# Mutations in a minibinder designed against a bacterial ferredoxin-type protein

The target was a bacterial 4Fe-4S ferredoxin-type domain-containing protein, possibly a single domain of it. The starting binder was a helical protein of 70 residues.

Target sequence: MAKTVAERAYELGKEYEKTCMGCSQCVIAALQDALDIRNDDIFKAATGFAGGGGGTLDGSCGSYVGGILVLGLLLGRERDKFDDFESIAPDSRAFKLFRKFRDKYIQEYGSVVCRNIQTKVLGRPYYLVDPDEFKKFEAGGGHGDKGCPEVVGKAARWMAELILEENLLHHPV

Starting binder: MIAEFYEMVEEHDGDPEEVADADLEKFEARGEVEMFLKVLKNLGAVFEMMGIEPEVYESVYDIMEEKLAQ

This is the structural model for those sequences.
């Protein structure tokens, strides 16, 4: 059977996380490549979201932020509409879809926060800024098949599915 | 892959030829040699953070490429 675009996004995200790291950028790159929506500026801008914000785990999962950024590129409020609250209201189409993606994380992990997802997936959080903690993260499967690569792959799949289901591209698959 | 490489380096006392042979055996069996070569190529800073010197992981990469070309 031919792979779906969403399954291709899953596989790319998982491979990129294993081989390149930077979970926010890995999700973005997977979506860009699977959906042919390359934007180098958003990829670069996402750098600091890796590891819950520079490896600190305090912020959102980088794969979650990467998906939100791609969806925002497709549906976000334009700069010349900055005085328009309606496009960012809780009942706007954009915010409903942002929450739909968030709901996948809640169903899967109970949270979008990096430290909570690591706890669910790996058994405890690892402070990735500390080299000794990073070693333990790797030894505990942090970049193994069931670690962050799986989180990244699923995020890429879920966002690709959402983008296609909502017909957000000109020529959806 | 990263933790497995670290373990192989320790098991073989950092001998790049022995590590390369172990890597080829393990990752060829899993169909993952090309992915592992990307890990070695891209993630040197991670290996250095884990205490693996460039001389080791660079030599392992070169040896693996040489053996695959034969």

The site comprised the target's Glu15 to Met21, a stretch from Leu128 to Ala139, and nearby loop residues His143 and Asp145. All structures and effects on binding were computed, and none has been tested experimentally. Each binder variant was compared with the baseline, the best design up to that point.

## 1. Position 49

This variant had phenylalanine in place of Met49, which lay in the binder's third helix against target Pro131 and Phe134. It ranked higher and became the baseline. Phe49 kept both contacts and added Asp130, probably because a flat ring covers this largely nonpolar patch more fully.

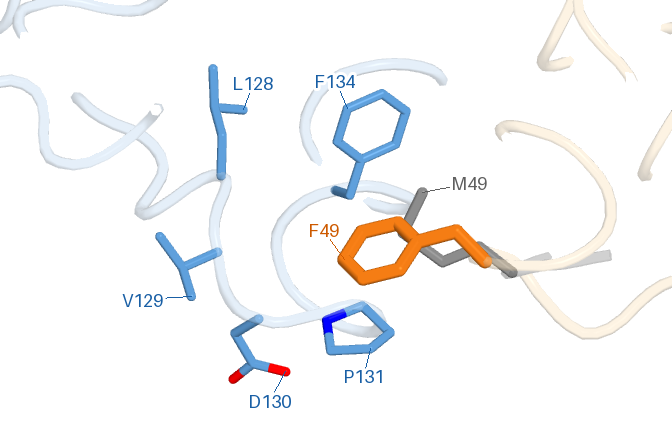
Phenylalanine (orange) in place of Met49 (gray), with target Asp130, Pro131 and Phe134 (blue). Each close-up shows one of several predicted models, with close polar atoms joined by dashes; only those that persist from model to model count as bonds in the text.

## 2. Positions 2 and 38

Asparagine was introduced in place of Ile2, a first-helix residue touching target Glu138, and histidine in place of Lys38, a third-helix residue that formed a salt bridge with target Glu15 and touched Thr19. The predicted effect was strongly negative. No reliable binding arrangement emerged, and losses of nonpolar packing or charge pairing could each have contributed.

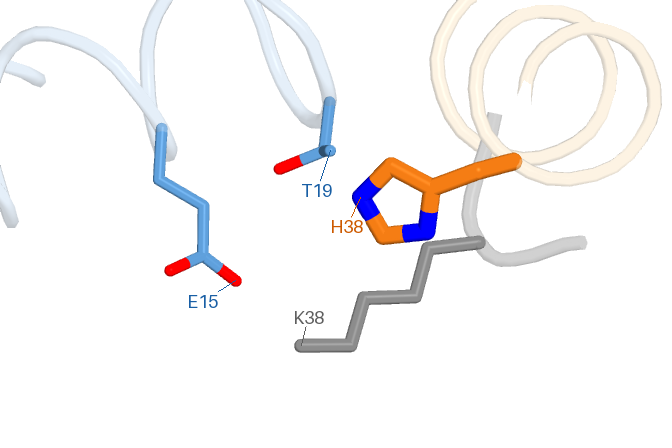
Histidine in place of Lys38, overlaid on the earlier pose, with target Glu15 and Thr19.

## 3. Position 2

Glutamate was tried in place of Ile2, which rested on target Glu138. The mutation was expected to reduce affinity. Glu2 reached target Met21 but sat close to Glu138, where like charges probably repelled.

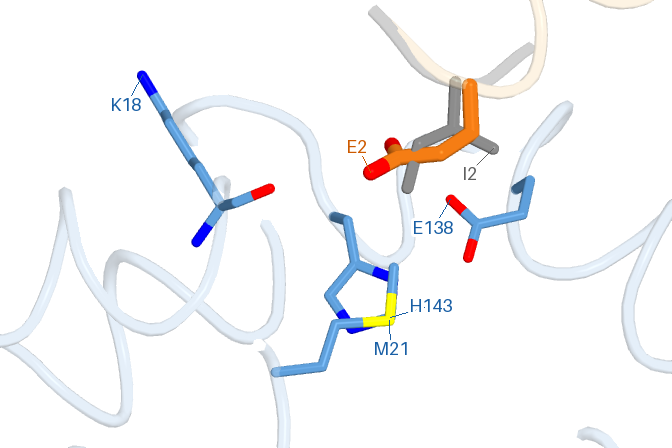
Glutamate in place of Ile2, with target Met21 and Glu138.

## 4. Positions 35 and 49

The binder received tyrosine in place of Met35, which touched target Lys18 from the third helix, and methionine in place of Phe49, which covered target Asp130, Pro131 and Phe134. The variant ranked far lower and could not be placed reliably. Because the starting design had tolerated Met49, the bulky Tyr35 probably contributed.

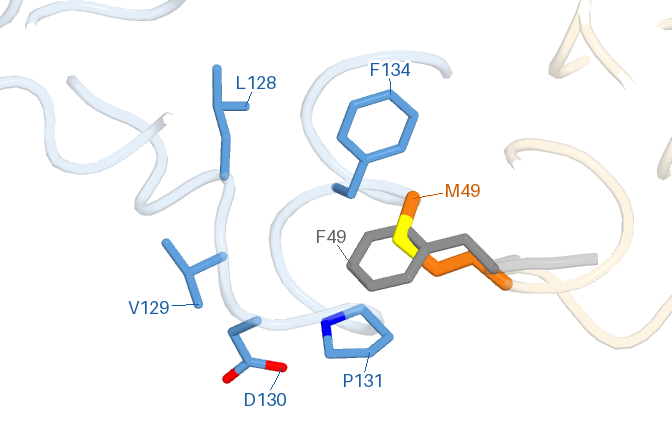
Methionine in place of Phe49, with target Asp130, Pro131 and Phe134.

## 5. Position 2

Tyrosine was tested in place of Ile2, the neighbor of target Glu138. The predicted effect was negative. Tyr2 hydrogen-bonded to the target's Lys18 backbone and touched Met21, Glu138 and His143. However, binder Asn42 lost its hydrogen bond to the target's Thr19 backbone, and Phe49 lost contact with Asp130, suggesting that the ring shifted the binder.

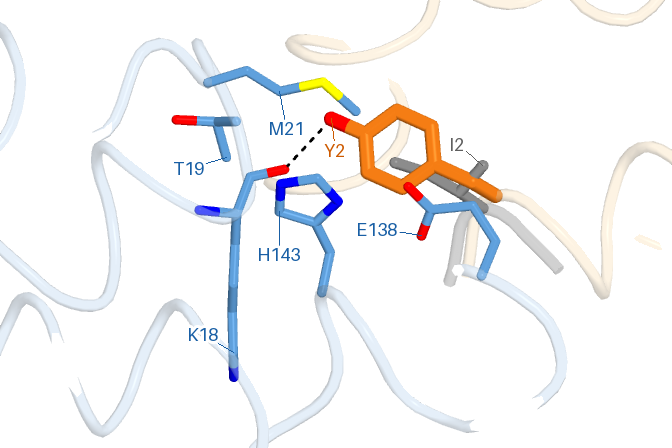
Tyrosine in place of Ile2, with target Lys18, Met21, Glu138 and His143.

## 6. Positions 28 and 43

This variant carried arginine in place of Glu28, a second-helix residue without persistent target contacts, and alanine in place of Leu43, which nestled against target Thr19, Cys20 and Met21 from the third helix. The pair was predicted to destabilize the complex greatly. No dependable structure resulted. Lost leucine packing was a plausible cause, although the charge reversal could also have mattered.

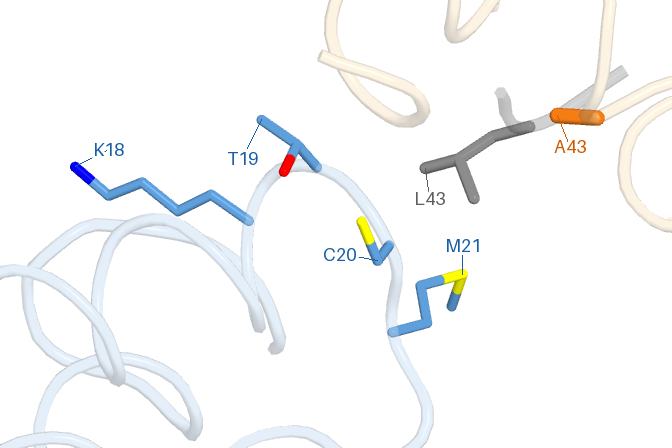
Alanine in place of Leu43, with target Thr19, Cys20 and Met21.

## 7. Positions 43 and 49

Alanine in place of Leu43 was paired with leucine in place of Phe49. The original side chains covered target Thr19 to Met21 and target Asp130, Pro131 and Phe134, respectively. Affinity was expected to fall sharply, and the binder's placement was uncertain. Shrinking both probably removed too much nonpolar contact.

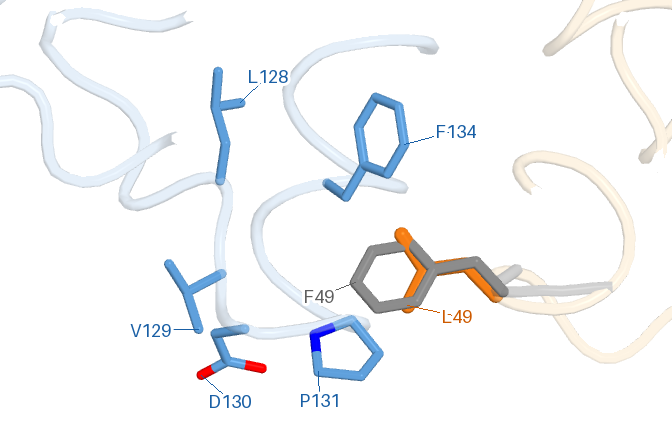
Leucine in place of Phe49, with target Asp130, Pro131 and Phe134.

## 8. Positions 38 and 49

Tyrosine stood in place of Lys38, the salt-bridge partner of target Glu15, and aspartate in place of Phe49, which lay over target Pro131 and Phe134 beside Asp130. The variant ranked much lower, with no credible bound structure. Removing a positive charge and adding a negative one near acidic target residues could both have hurt.

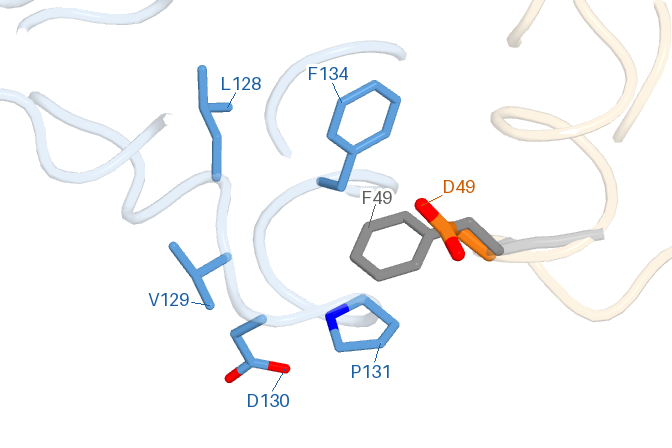
Aspartate in place of Phe49, overlaid on the earlier pose, with target Asp130, Pro131 and Phe134.

## 9. Positions 6 and 46

The mutations were leucine in place of Tyr6, which touched and hydrogen-bonded to target Lys135 from the first helix, and alanine in place of Val46, which met target Met21 and Phe134 from the third. Together they were predicted to stabilize the complex, and both entered the baseline. Leu6 only grazed Lys135 and Glu138, Ala46 only brushed Met21, and binder Ala3 moved from target Glu138 to Ala139. Smaller side chains may have let the helices settle better, but the contacts offered no clear explanation.

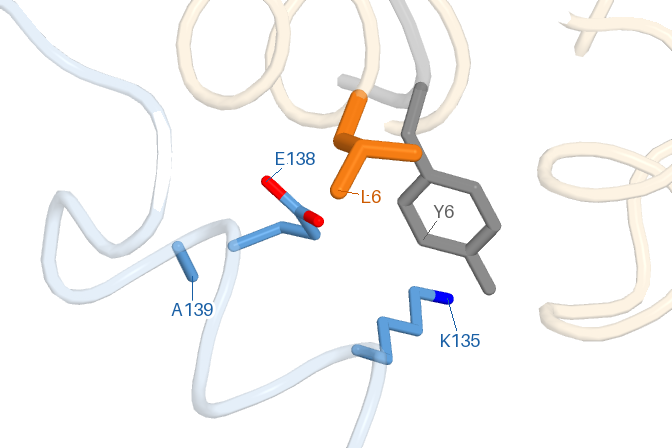
Leucine in place of Tyr6, with target Lys135, Glu138 and Ala139.

## 10. Position 38

Arginine was tried in place of Lys38, which paired with target Glu15 and touched Thr19. Predicted affinity was essentially unchanged, so lysine stayed. Arg38 lost the Thr19 contact but kept the salt bridge, suggesting that either positive side chain could serve.

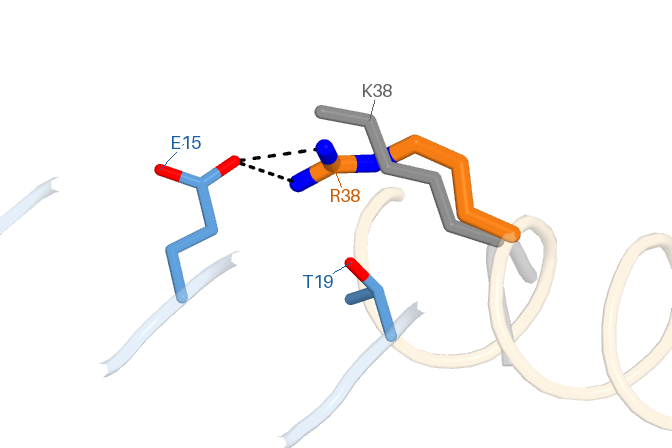
Arginine in place of Lys38, with target Glu15 and Thr19.

## 11. Positions 38 and 49

Arginine in place of Lys38, the partner of target Glu15, was combined with methionine in place of Phe49, which contacted target Asp130, Pro131 and Phe134. This variant ranked lower. The salt bridge persisted, but Met49 did not reach Asp130. Since arginine alone had been neutral, losing the ring was the likely cause.

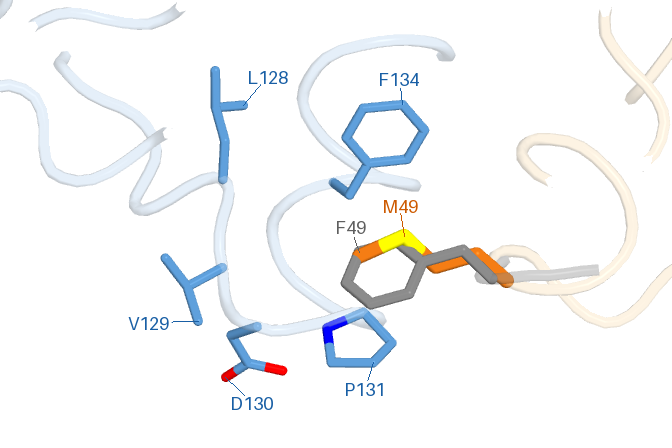
Methionine in place of Phe49, with target Asp130, Pro131 and Phe134.

## 12. Position 50

Glutamate was introduced in place of Met50, a third-helix residue lying against target Phe134, Lys135 and Glu138. The predicted effect was severely negative, and the complex could not be modeled reliably. A carboxylate probably suited neither the ring of Phe134 nor the charge of Glu138, despite the nearby lysine.

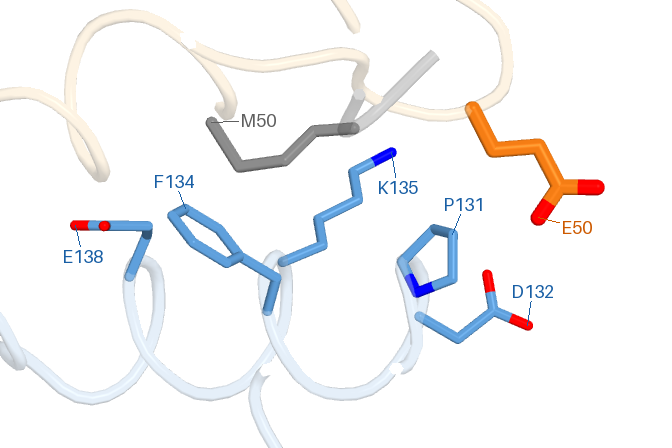
Glutamate in place of Met50, overlaid on the earlier pose, with target Phe134, Lys135 and Glu138.

## 13. Position 49

The sole mutation was aspartate in place of Phe49, which covered target Asp130, Pro131 and Phe134. It was expected to reduce affinity greatly and gave no convincing bound arrangement. Aspartate presumably left the nonpolar patch uncovered while repelling Asp130.

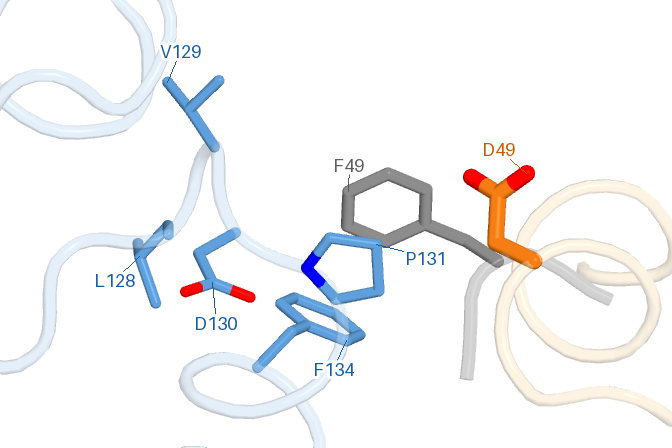
Aspartate in place of Phe49, with target Asp130, Pro131 and Phe134.

## 14. Positions 8 and 39

This variant had phenylalanine in place of Met8, a first-helix residue with no lasting target contact, and alanine in place of Val39, which touched target Thr19 from the third helix. The pair was expected to enhance affinity and was carried into the baseline. Ala39 still touched Thr19, and Phe8 gained no persistent contact, so the interface did not explain the improvement. Packing within the binder may have changed.

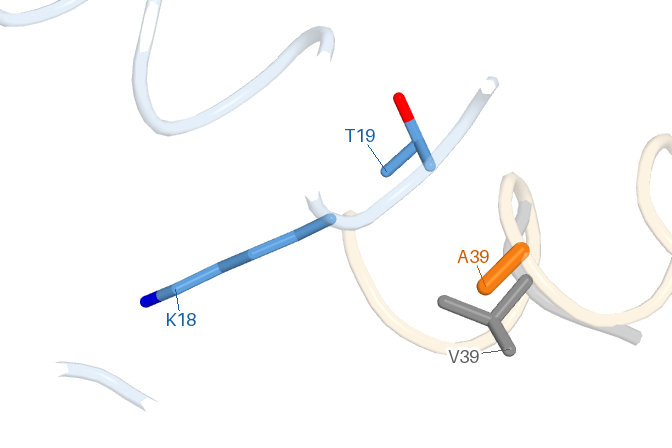
Alanine in place of Val39, with target Lys18 and Thr19.

## 15. Positions 6 and 43

Tyrosine was restored in place of Leu6, which now rested on target Glu138, alongside valine in place of Leu43, which spanned target Thr19 to Met21. The combination ranked far lower. Tyr6 regained its hydrogen bond to Lys135, while the shorter Val43 lost Thr19 and binder Ala3 lost target Ala139. Either mutation could have been responsible, although every variant that shortened Leu43 had fared poorly.

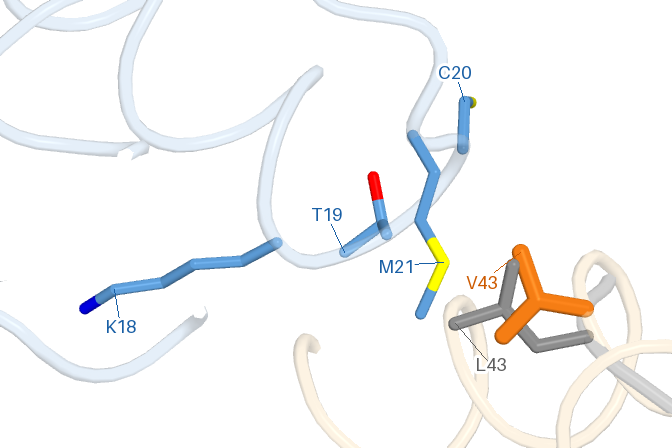
Valine in place of Leu43, with target Thr19, Cys20 and Met21.

## 16. Position 2

Arginine was tested in place of Ile2, which lay against target Glu138. The mutation was predicted to destabilize the complex. Arg2 nevertheless formed a salt bridge with Glu138, touched Met21, and hydrogen-bonded to the target's His143 and the backbone of Glu17 and Lys18. These gains may not have repaid the cost of confining a flexible, charged side chain away from water.

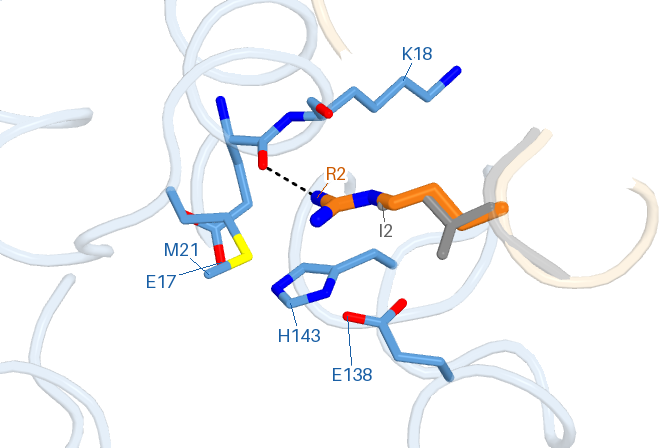
Arginine in place of Ile2, with target Glu17, Lys18, Glu138 and His143.

## 17. Position 49

Tyrosine was placed in the binder in place of Phe49, whose ring met target Asp130, Pro131 and Phe134. The variant ranked about the same, and phenylalanine was retained. Tyr49 lost Asp130 but still covered Pro131 and Phe134 and hydrogen-bonded to the target backbone at Leu128 and Val129. The shared ring apparently mattered more than the hydroxyl.

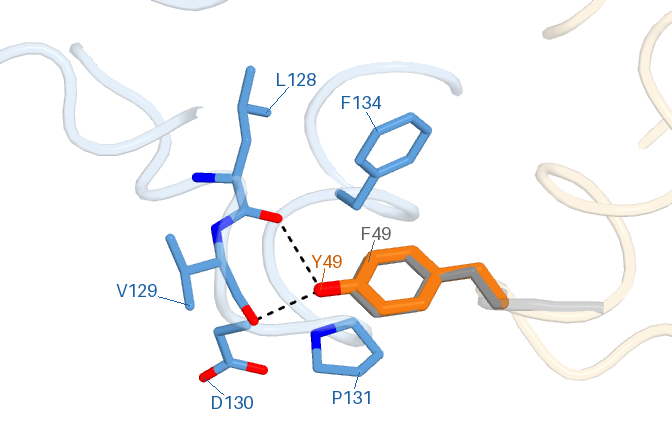
Tyrosine in place of Phe49, with target Leu128, Val129, Pro131 and Phe134.

## 18. Positions 38 and 46

Proline in place of Lys38, which engaged target Glu15 and Thr19, was paired with leucine in place of Ala46, which skimmed target Met21. The predicted effect was negative. Leu46 packed against Met21 and Phe134, but Pro38 made no steady contact, and binder Leu43 lost target Thr19. The missing salt bridge, helix distortion by proline or crowding by leucine could each have contributed.

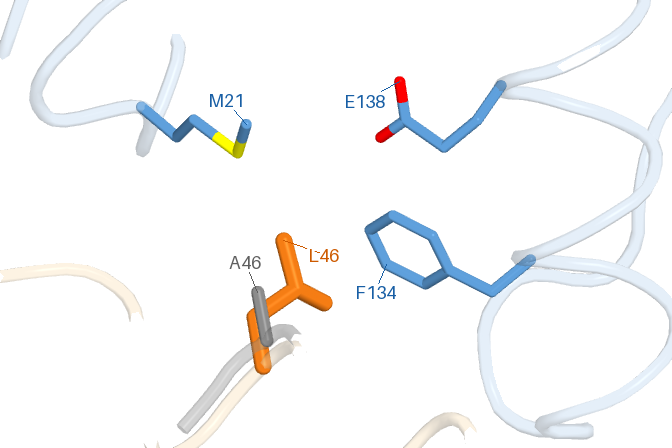
Leucine in place of Ala46, with target Met21 and Phe134.

## Best design and preferences of the site

Variant 14 was the best overall, ranking far higher than the starting design with a confidently modeled interface. It differed from the start by Leu6, Phe8, Ala39, Ala46 and Phe49.

Best binder: MIAEFLEFVEEHDGDPEEVADADLEKFEARGEVEMFLKALKNLGAAFEFMGIEPEVYESVYDIMEEKLAQ

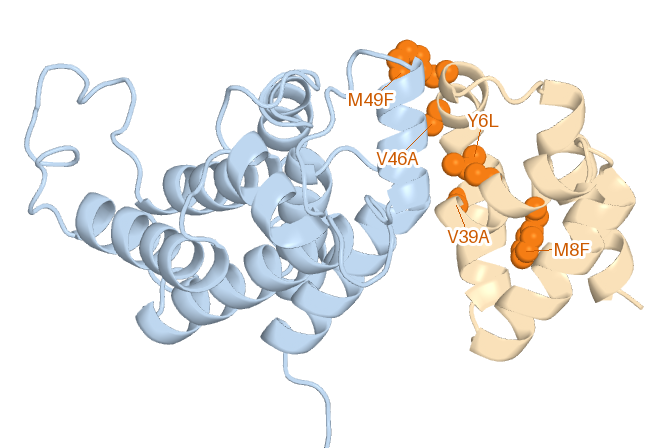
The complete complex, with the target in pale blue, the binder in pale orange and side chains that differed from the start as orange spheres.

The predictions favored an interface carried mainly by the binder's third helix. Position 49 called for an aromatic ring, phenylalanine or tyrosine, over target Pro131 and Phe134, with Met50 beside it. Leu43 against target Thr19 to Met21 and lysine or arginine at position 38 opposite target Glu15 also appeared important, although they were removed only alongside other mutations. Binder Asn42 supplied a hydrogen bond to the target's Thr19 backbone but was never varied.

In the first helix, the models preferred isoleucine at position 2 to every alternative tried. Leu6 with Ala46, and Phe8 with Ala39, were favored as pairs. The predictions argued against acidic residues at positions 2, 49 and 50, shortening Leu43, and adding large polar side chains at position 2 merely to gain contacts.